The target is a bacterial DAHP synthase ferredoxin-like domain-containing protein.

Target sequence: MLIIMKKSADESAQVHIKEYLINRNFDIHQSTGANRVIIGVIGDTEKLEPADLEAMPGVLQVIRINKEE

Starting minibinder sequence: SKAFKDLKKKLDELNKELPKIKVKLKRDKKGGRSLDIDIKMSKENANDEKLKQKFKVKFESILKDYINKKFGGFSDKEADILFDELLKVKDQ

Folding the sequences together gives this model.
């Protein structure tokens, strides 16, 4: 799962969403580009609701990647 | 939604190039901003590391281009690390 943060998201918003995910046993990979932060979420993301993540301060878009074998 | 249509077009082209791996782009059912990308392959194709590497490179390029065009700020190095982890799922 990818979480794209708003440019206006401050450090507090970033910490909040990371703590939410770590408390739920997800691994986090953060990328910091010129304009914004993108958070990669590794784990059983089927347990996450994209709408709940979109409602968090500073979240712009959620992209879920589902793999089926 | 010009960015969404461009992403869909590129993923549809990827399906034609690598038909052994099926990719579908879906919007959130509740009309939210979220996107779902479903990737399907057989167990045999999931064990084909050459096929998976070809797919990873092309898929990463498409998604990175979408993110950079719409939002900006995604480096090639950070994208590689992220997609290695995201595409590794369920090998365990």
């Amino acid at each position: 799962m990818l979480i794209i943060m708003k440019k206006s998201a401050d450090e507090s918003a970033q910490v909040h969403i990371k703590e939410y995910l770590i408390n739920r046993n997800f691994d986090i990979h953060q990328s910091t580009g010129a304009n914004r932060v993108i958070i990669g979420v590794i784990g059983d993301t089927e347990k996450l609701e994209p709408a709940d993540l979109e409602a968090m301060p500073g979240v712009l878009q959620v992209i879920r990647i589902n793999k089926e074998e | 939604s010009k960015a969404f249509k461009d992403l869909k077009k590129k993923l549809d082209e990827l399906n034609k190039e690598l038909p052994k791996i099926k990719v579908k782009l879906k919007r959130d059912k509740k009309g939210g901003r979220s996107l779902d990308i479903d990737i399907k392959m057989s167990k045999e194709n999931a064990n084909d590391e050459k096929l998976k590497q070809k797919f990873k490179v092309k898929f990463e390029s498409i998604l990175k281009d979408y993110i950079n065009k719409k939002f900006g700020g995604f480096s090639d190095k950070e994208a590689d690390i992220l997609f290695d982890e995201l595409l590794k799922v369920k090998d365990q």

All structures here are computed rather than measured, as is every verdict on whether a change strengthens, weakens or preserves binding.

The first mutant carries Asp28Ser, in a binder loop where the aspartate makes no lasting contact with the target. It is predicted to bind more avidly than the starting design and becomes the template, the best design so far, on which further replacements are made. Ser28 rests against target Pro50, while binder Arg33 gains a salt bridge and Ser34 a hydrogen bond, both to target Glu54. Removing a negative charge may help the loop settle beside this acidic residue.

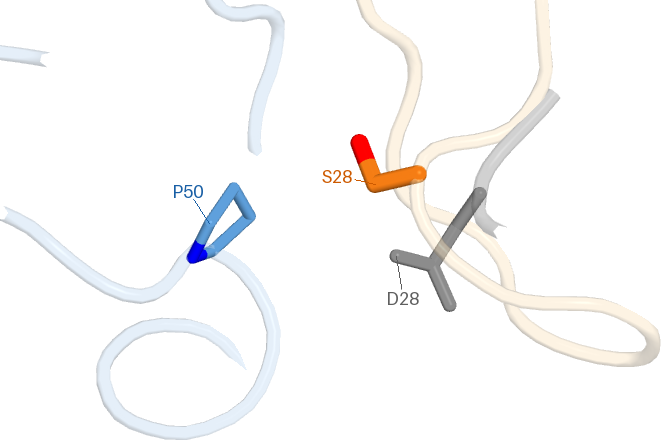
Asp28Ser beside target Pro50, with the old side chain in gray, the new one in orange and the target's residues in blue. Dashes in these pictures mark polar contacts in a single prediction; a bond that most other predictions lack is treated as absent in the text.

Leu35Phe/Ile37Glu alters the binder's second strand, where both residues lean on target Ile63 and form backbone hydrogen bonds with the target strand running from Val62 to Asn66. Predicted affinity is greatly reduced, and the template stays. The mutant cannot be placed on the target with confidence, so its contacts are unknown. Added bulk or a charge beside Ile63 could disturb the strand pairing, but the two effects cannot be separated.

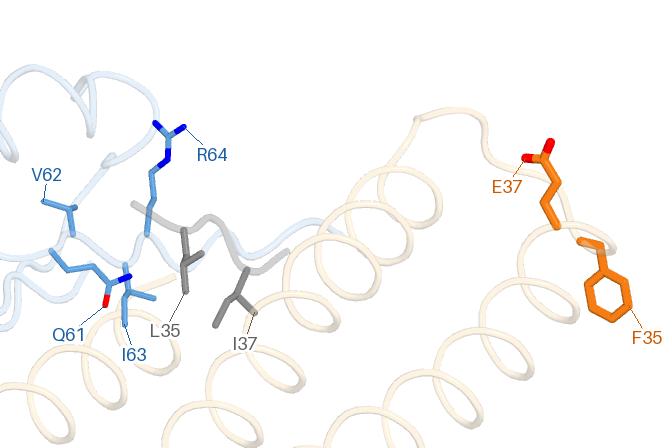
Leu35Phe/Ile37Glu laid onto the template's pose, with target Gln61, Val62, Ile63 and Arg64.

In Ser75Pro/Leu86Ala, the binder's loop serine has no steady partner, and the leucine, in the fourth helix, lies against target Leu2. By the model's reckoning this is a stronger binder, and it becomes the template. Pro75 meets target Ser31, whereas Ala86 only grazes target Met1 and Ile65. Proline may stiffen the loop in a useful shape, although either replacement could be responsible.

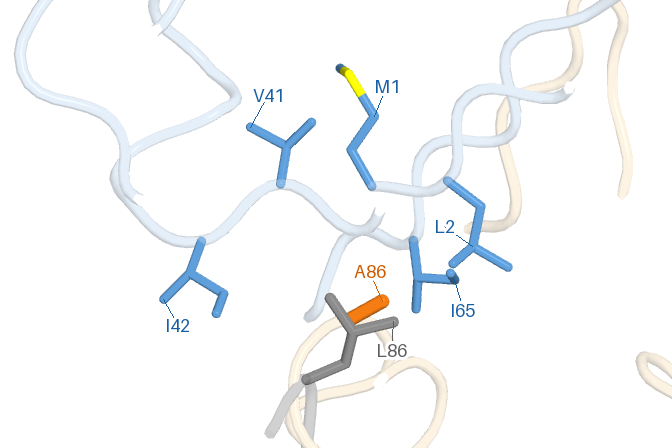
Leu86Ala with target Met1, Leu2, Val41, Ile42 and Ile65.

Lys43Gly/Glu85Leu/Val89Trp changes a second-helix lysine that brushes target Glu69, a fourth-helix glutamate lying on target Ile42, and a loop valine that skims target Lys67. The mutant should bind about as avidly as the template, which is retained. Leu85 covers target His29 and Ile42 and Trp89 lies along target Lys67, but Gly43 has no partner and binder Pro75 leaves target Ser31. Small gains and losses may cancel.

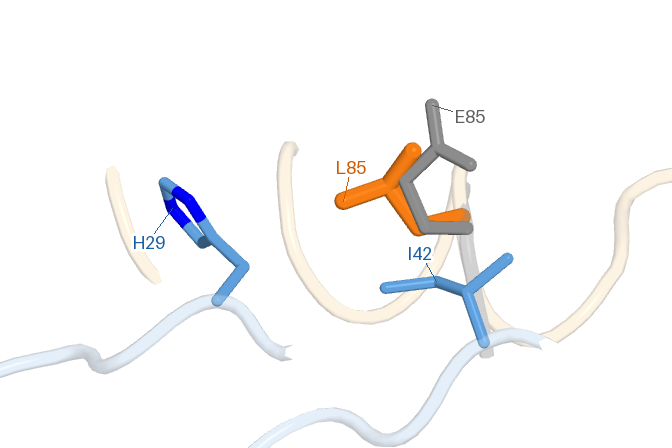
Glu85Leu with target His29 and Ile42.

Next comes Leu82Tyr/Ala86Gln/Lys88Asp. In the binder's fourth helix, Leu82 sits on target Gly40 and Ala86 is in faint contact with target Met1 and Ile65; just beyond, the backbone of Lys88 hydrogen-bonds to target Lys67. Computed affinity is improved, and all three replacements enter the template.

Tyr82 spreads across target Leu2, Gly40, Ile42 and Ile65. Gln86 meets the same isoleucines and bonds through its backbone to target Lys67, which Asp88 only brushes. Both Tyr82 and Gln86 hydrogen-bond to the backbone of target Met1. They probably suit this patch by covering nonpolar surface while satisfying exposed backbone, though this mutant cannot apportion the credit.

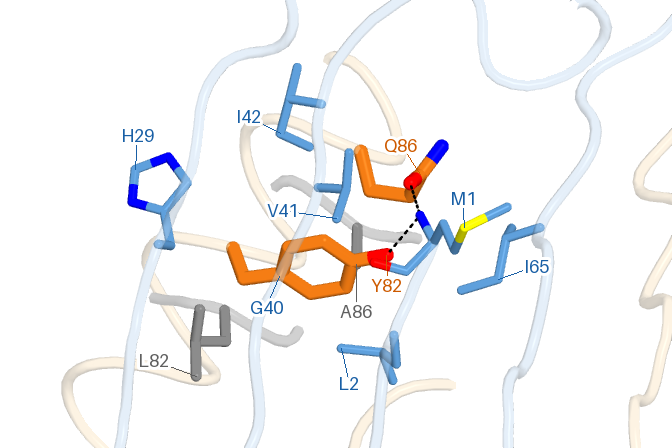
Leu82Tyr and Ala86Gln with target Met1, Leu2, Gly40, Ile42 and Ile65 among their neighbors.

Phe71Leu/Glu78Asp shortens two binder side chains. Phe71, in the third helix, nestles among target Ile4, Arg36, Leu60 and Gln61, with a backbone hydrogen bond to Arg36; Glu78, in the fourth, touches target Ser31. The model rates this a far weaker binder, and the template stands. The binder shifts, leaving Leu71 and Asp78 with only glancing contacts. Leucine may be unable to fill the space occupied by the flat ring, though the shorter acid could also contribute.

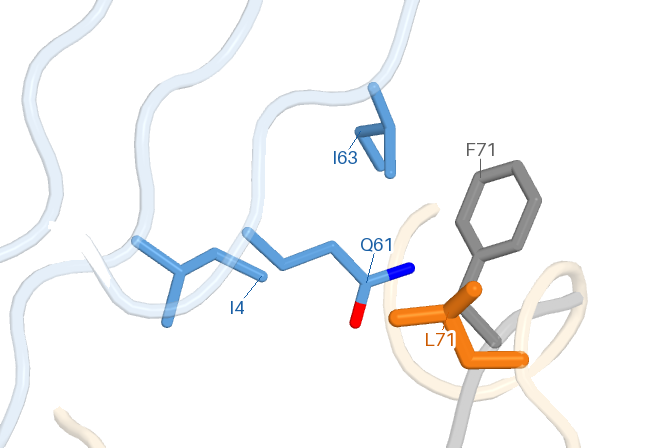
Phe71Leu with target Ile4, Gln61 and Ile63, the old binder laid onto the new pose.

Phe59Glu/Lys70Gln/Leu87Ala replaces a third-helix phenylalanine resting on target Ile65, along with helical residues that just reach target Gln61 and Lys67, respectively. The mutant is expected to bind less avidly than the template and is set aside. Glu59 scarcely meets Ile65, the other two new residues have no steady contact, and the binder's strand loses packing against target Ile63 and Ile65. A charge in this hydrophobic cluster is a plausible cause.

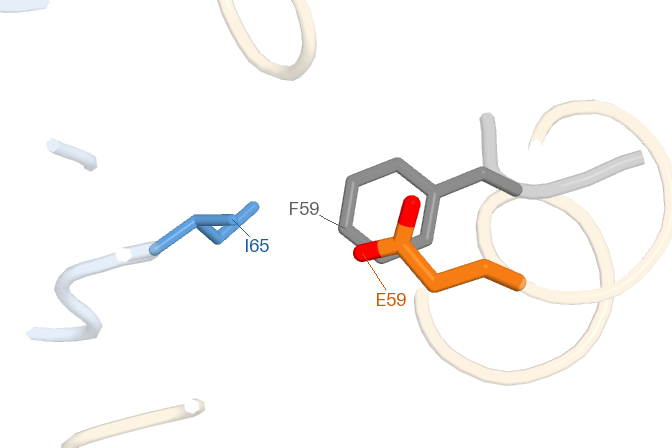
Phe59Glu beside target Ile65.

Tyr82Gly removes the binder ring that covers target Leu2, Gly40, Ile42 and Ile65 and bonds to the Met1 backbone. Predicted affinity is reduced, so the template keeps its tyrosine. Gly82 merely grazes target His29 and Ile42, and binder Phe74 loses target Leu2. As a lone replacement, this shows that the position matters, probably through the ring's contacts, although glycine may also loosen the helix.

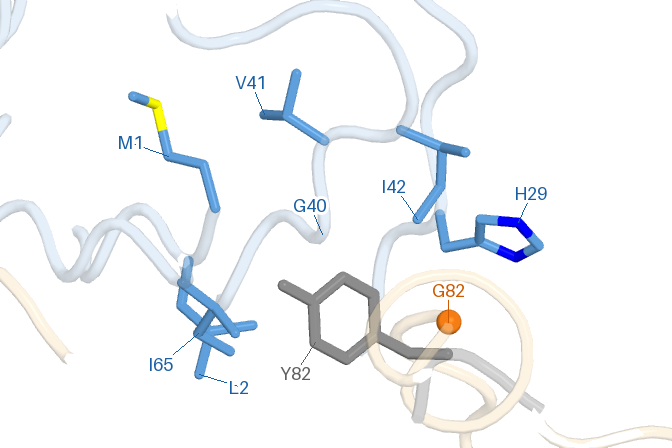
Tyr82Gly with target residues including Met1, Leu2, His29, Gly40, Ile42 and Ile65.

Arg33Phe/Asp36Leu/Glu85Leu exchanges three charged binder residues for hydrophobic ones. Arg33, in the loop, forms a salt bridge with target Glu54 and bonds to the Leu60 backbone. Asp36, in the strand, pairs with target Arg64 and bonds to Asn66, while Glu85 bonds to target His29. In the model this is a much weaker binder, and the template is unchanged.

Phe33 and Leu36 still touch their charged partners but cannot form salt bridges, and Leu85 loses contact. Glu85Leu was tolerated in an earlier combination, so suspicion falls mainly on the other two replacements, though the template has since changed.

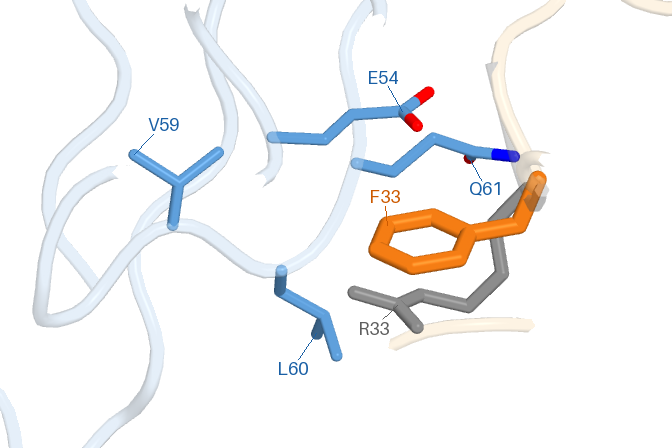
Arg33Phe with target Glu54, Val59, Leu60 and Gln61.

In Leu35Ala/Lys43Trp/Tyr66Ser, binder Leu35 and the third-helix Tyr66 both touch target Ile63, the tyrosine also bonds to target Gln61, and Lys43 skims target Glu69. The mutant should bind roughly as avidly as the template, and it is not adopted. Trp43 and Ser66 have no steady partners, but Ala35 keeps the backbone bonds to target Val62 and Arg64. At position 35, strand pairing appears to matter more than the leucine side chain.

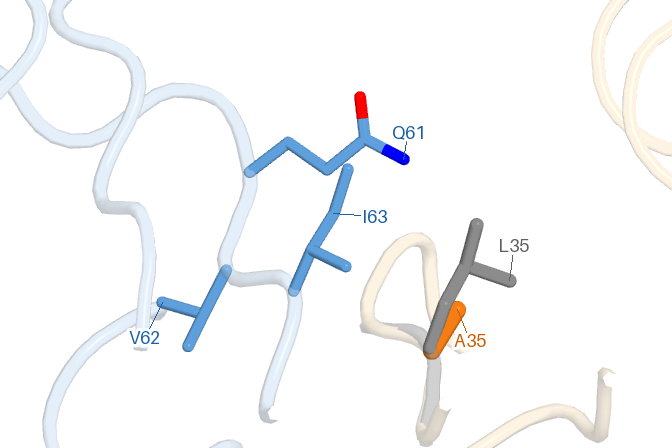
Leu35Ala with target Gln61, Val62 and Ile63.

Ile81Ser changes a residue of the binder's fourth helix that only brushes target His29. Computed affinity is essentially unchanged, and the template remains. Serine makes the same faint contact, suggesting that this peripheral position asks little of its side chain.

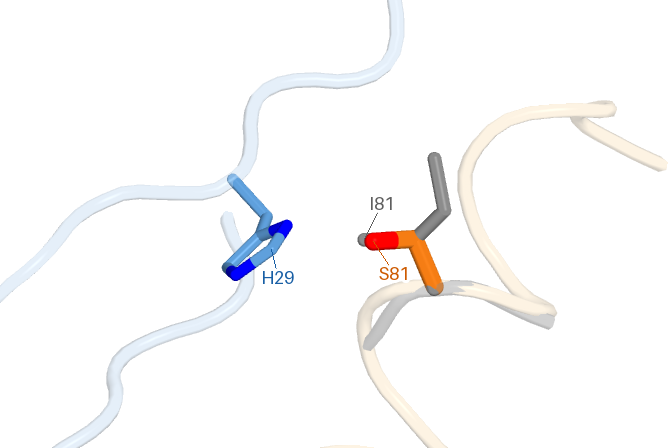
Ile81Ser beside target His29.

Arg33Ser/Tyr82Gly alters both the binder arginine paired with target Glu54 and the tyrosine spanning the patch around target Leu2 and Ile42. The model makes this a weaker binder than the template, which is kept. Ser33 hydrogen-bonds to Glu54, Gly82 just reaches target His29, and binder Asp36 loses its salt bridge. Tyr82Gly alone gave a similar result, so no separate cost can be assigned to the serine.

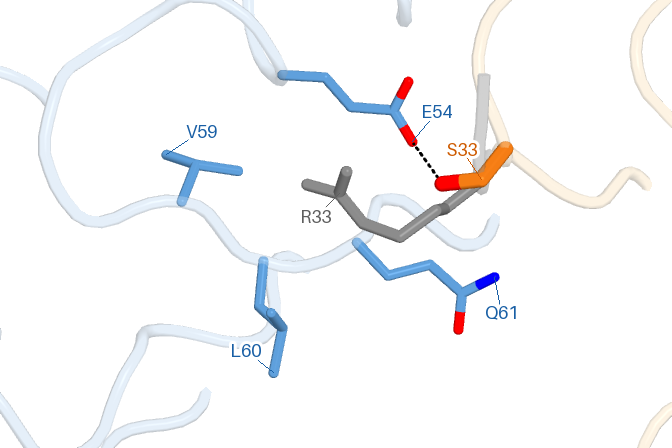
Arg33Ser with target Glu54, Val59, Leu60 and Gln61.

Gln86Arg replaces the binder glutamine that bonds to target Met1 and Lys67 and lies against Ile42 and Ile65. The mutant is predicted to bind far less avidly than the template and is dropped. The binder moves, Arg86 only skims target Ile42, Gly43 and Lys67, and binder Tyr82 loses its bond to Met1. Alanine was acceptable here earlier, so the lost glutamine contacts are unlikely to be the whole explanation. A long, positive side chain probably fits poorly near target Lys67.

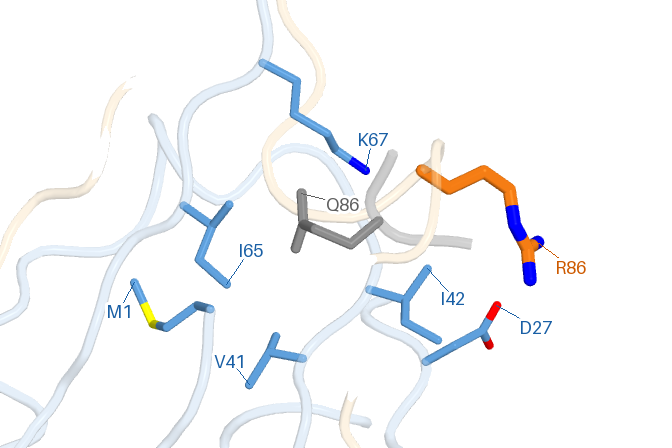
Gln86Arg with target Met1, Asp27, Val41, Ile42, Ile65 and Lys67.

Lys30His/Ser34Tyr/Tyr82Met involves a binder loop lysine that grazes target Ala51, the serine that bonds to target Glu54, and the tyrosine bonded to target Met1. Predicted affinity is reduced, and the template holds. His30 has no steady contact, while Tyr34 lies over target Pro50, Ala51 and Val62. Met82 instead contacts target His29, Ser31, Ile38 and Ile39, leaving the tyrosine's site. Nonpolar bulk alone may not substitute for the ring and its hydroxyl, though the loop replacements confound the comparison.

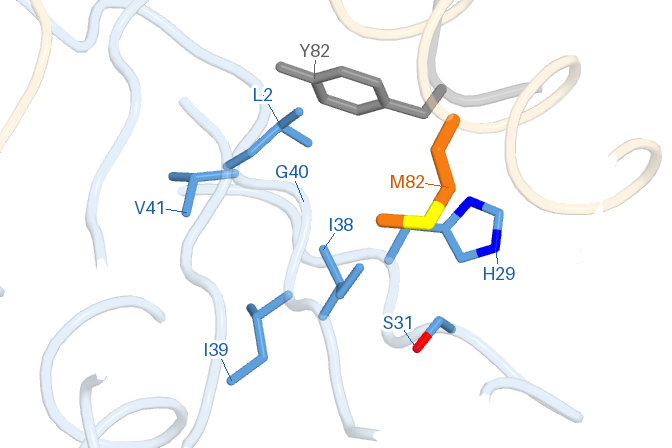
Tyr82Met with target residues including Leu2, His29, Ser31, Ile38 and Ile39.

Arg33Gly/Pro75Ser/Tyr82Gly changes the binder's partner for target Glu54, the proline resting on target Ser31 and Gly33, and the ring over target Leu2 and Ile42. By the model's reckoning it is a far weaker binder, and the template is retained. Binder Gly33 keeps only a backbone bond to target Gln61, Ser75 loses contact, and Gly82 hardly reaches the target. The loss exceeds that of Tyr82Gly alone, implying an added cost from one or both loop replacements.

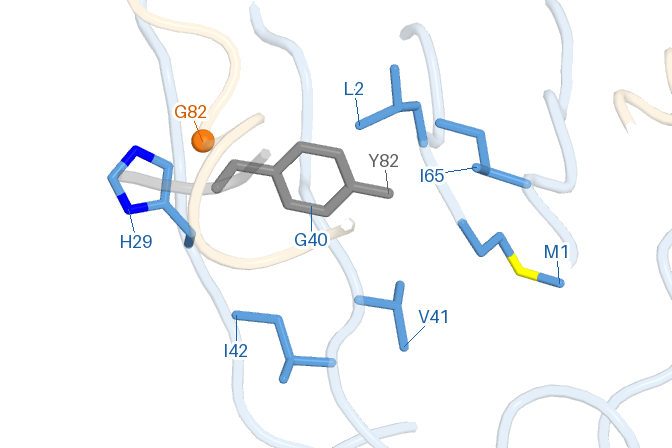
Tyr82Gly with target Met1, Leu2, His29, Gly40, Val41, Ile42 and Ile65.

In Leu35Arg/Asp36Ala/Phe71Leu, the binder's leucine touches target Ile63, the aspartate pairs with target Arg64, and the phenylalanine sits between target Ile4, Arg36, Leu60 and Gln61. The mutant should bind much less avidly than the template and is not carried forward. Arg35 preserves the backbone pairing, but the salt bridge is gone and Leu71 only grazes target Val37. Both mutants containing Phe71Leu shift on the target, which suggests that the ring helps seat the binder, although neither isolates it.

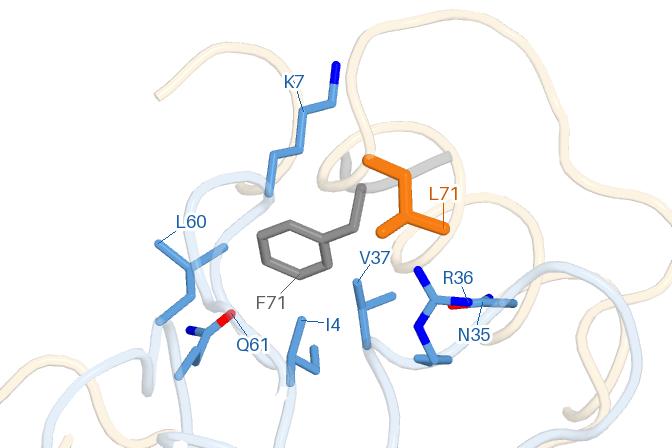
Phe71Leu with target residues including Ile4, Arg36, Val37, Leu60 and Gln61.

Ser28Glu/Tyr82Ser replaces the binder's loop serine, now only lightly touching target Pro50, and the tyrosine that reaches target Met1, Leu2 and Ile42. Computed affinity is greatly reduced, and the template stays. Glu28 finds no partner, and Ser82 touches only target His29. Serine presumably leaves the hydrophobic patch uncovered, while glutamate restores a negative charge whose removal was favorable in the first mutant.

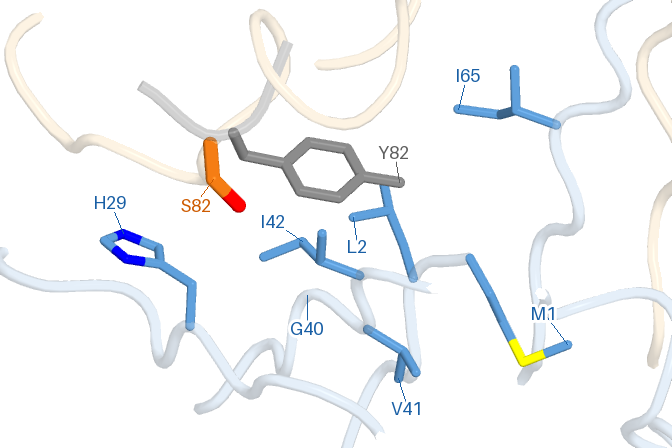
Tyr82Ser with target residues including Met1, Leu2, His29, Ile42 and Ile65.

The best design overall is therefore the template carrying Asp28Ser/Ser75Pro/Leu82Tyr/Leu86Gln/Lys88Asp relative to the start. It is predicted to bind far more strongly than the starting design, and its interface is modelled with confidence.

Final sequence: SKAFKDLKKKLDELNKELPKIKVKLKRSKKGGRSLDIDIKMSKENANDEKLKQKFKVKFESILKDYINKKFGGFPDKEADIYFDEQLDVKDQ

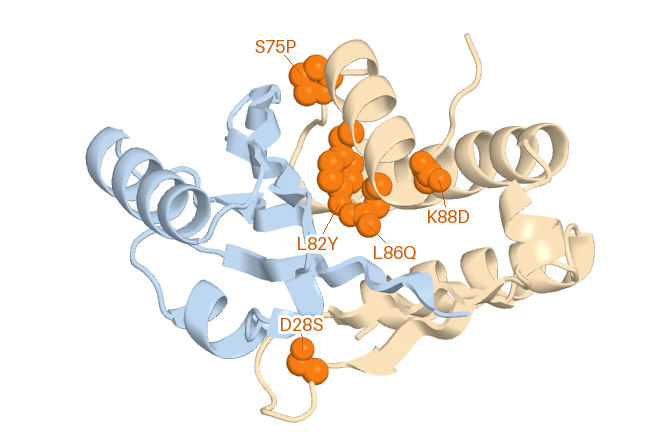
The final complex, with the target in pale blue, the binder in pale orange and the side chains that differ from the start as orange spheres.

The predictions favor a binder whose residues 35 to 39 pair backbone to backbone with the target strand from Val62 to Glu68. Hydrophobic side chains at binder positions 37, 39 and 59 cover target Ile63 and Ile65, while Arg33 and Asp36 supply opposite charges to target Glu54 and Arg64. On the helices, the favored residues are phenylalanine at 71, against target Ile4 and Leu60, and tyrosine at 82 with glutamine at 86, covering target Ile42 and Ile65 and bonding to the Met1 backbone. The loops appear to prefer a small, uncharged residue at 28 and perhaps proline at 75.

Binder positions 43, 66 and 81 seem tolerant, and 35 can accept alanine. The clearest things to avoid, according to the predictions, are arginine at 86 and stripping away the ring at 82. Evidence from combined replacements also argues against leucine at 71, acidic residues at 37 or 59, and trading the salt bridges for hydrophobic contacts.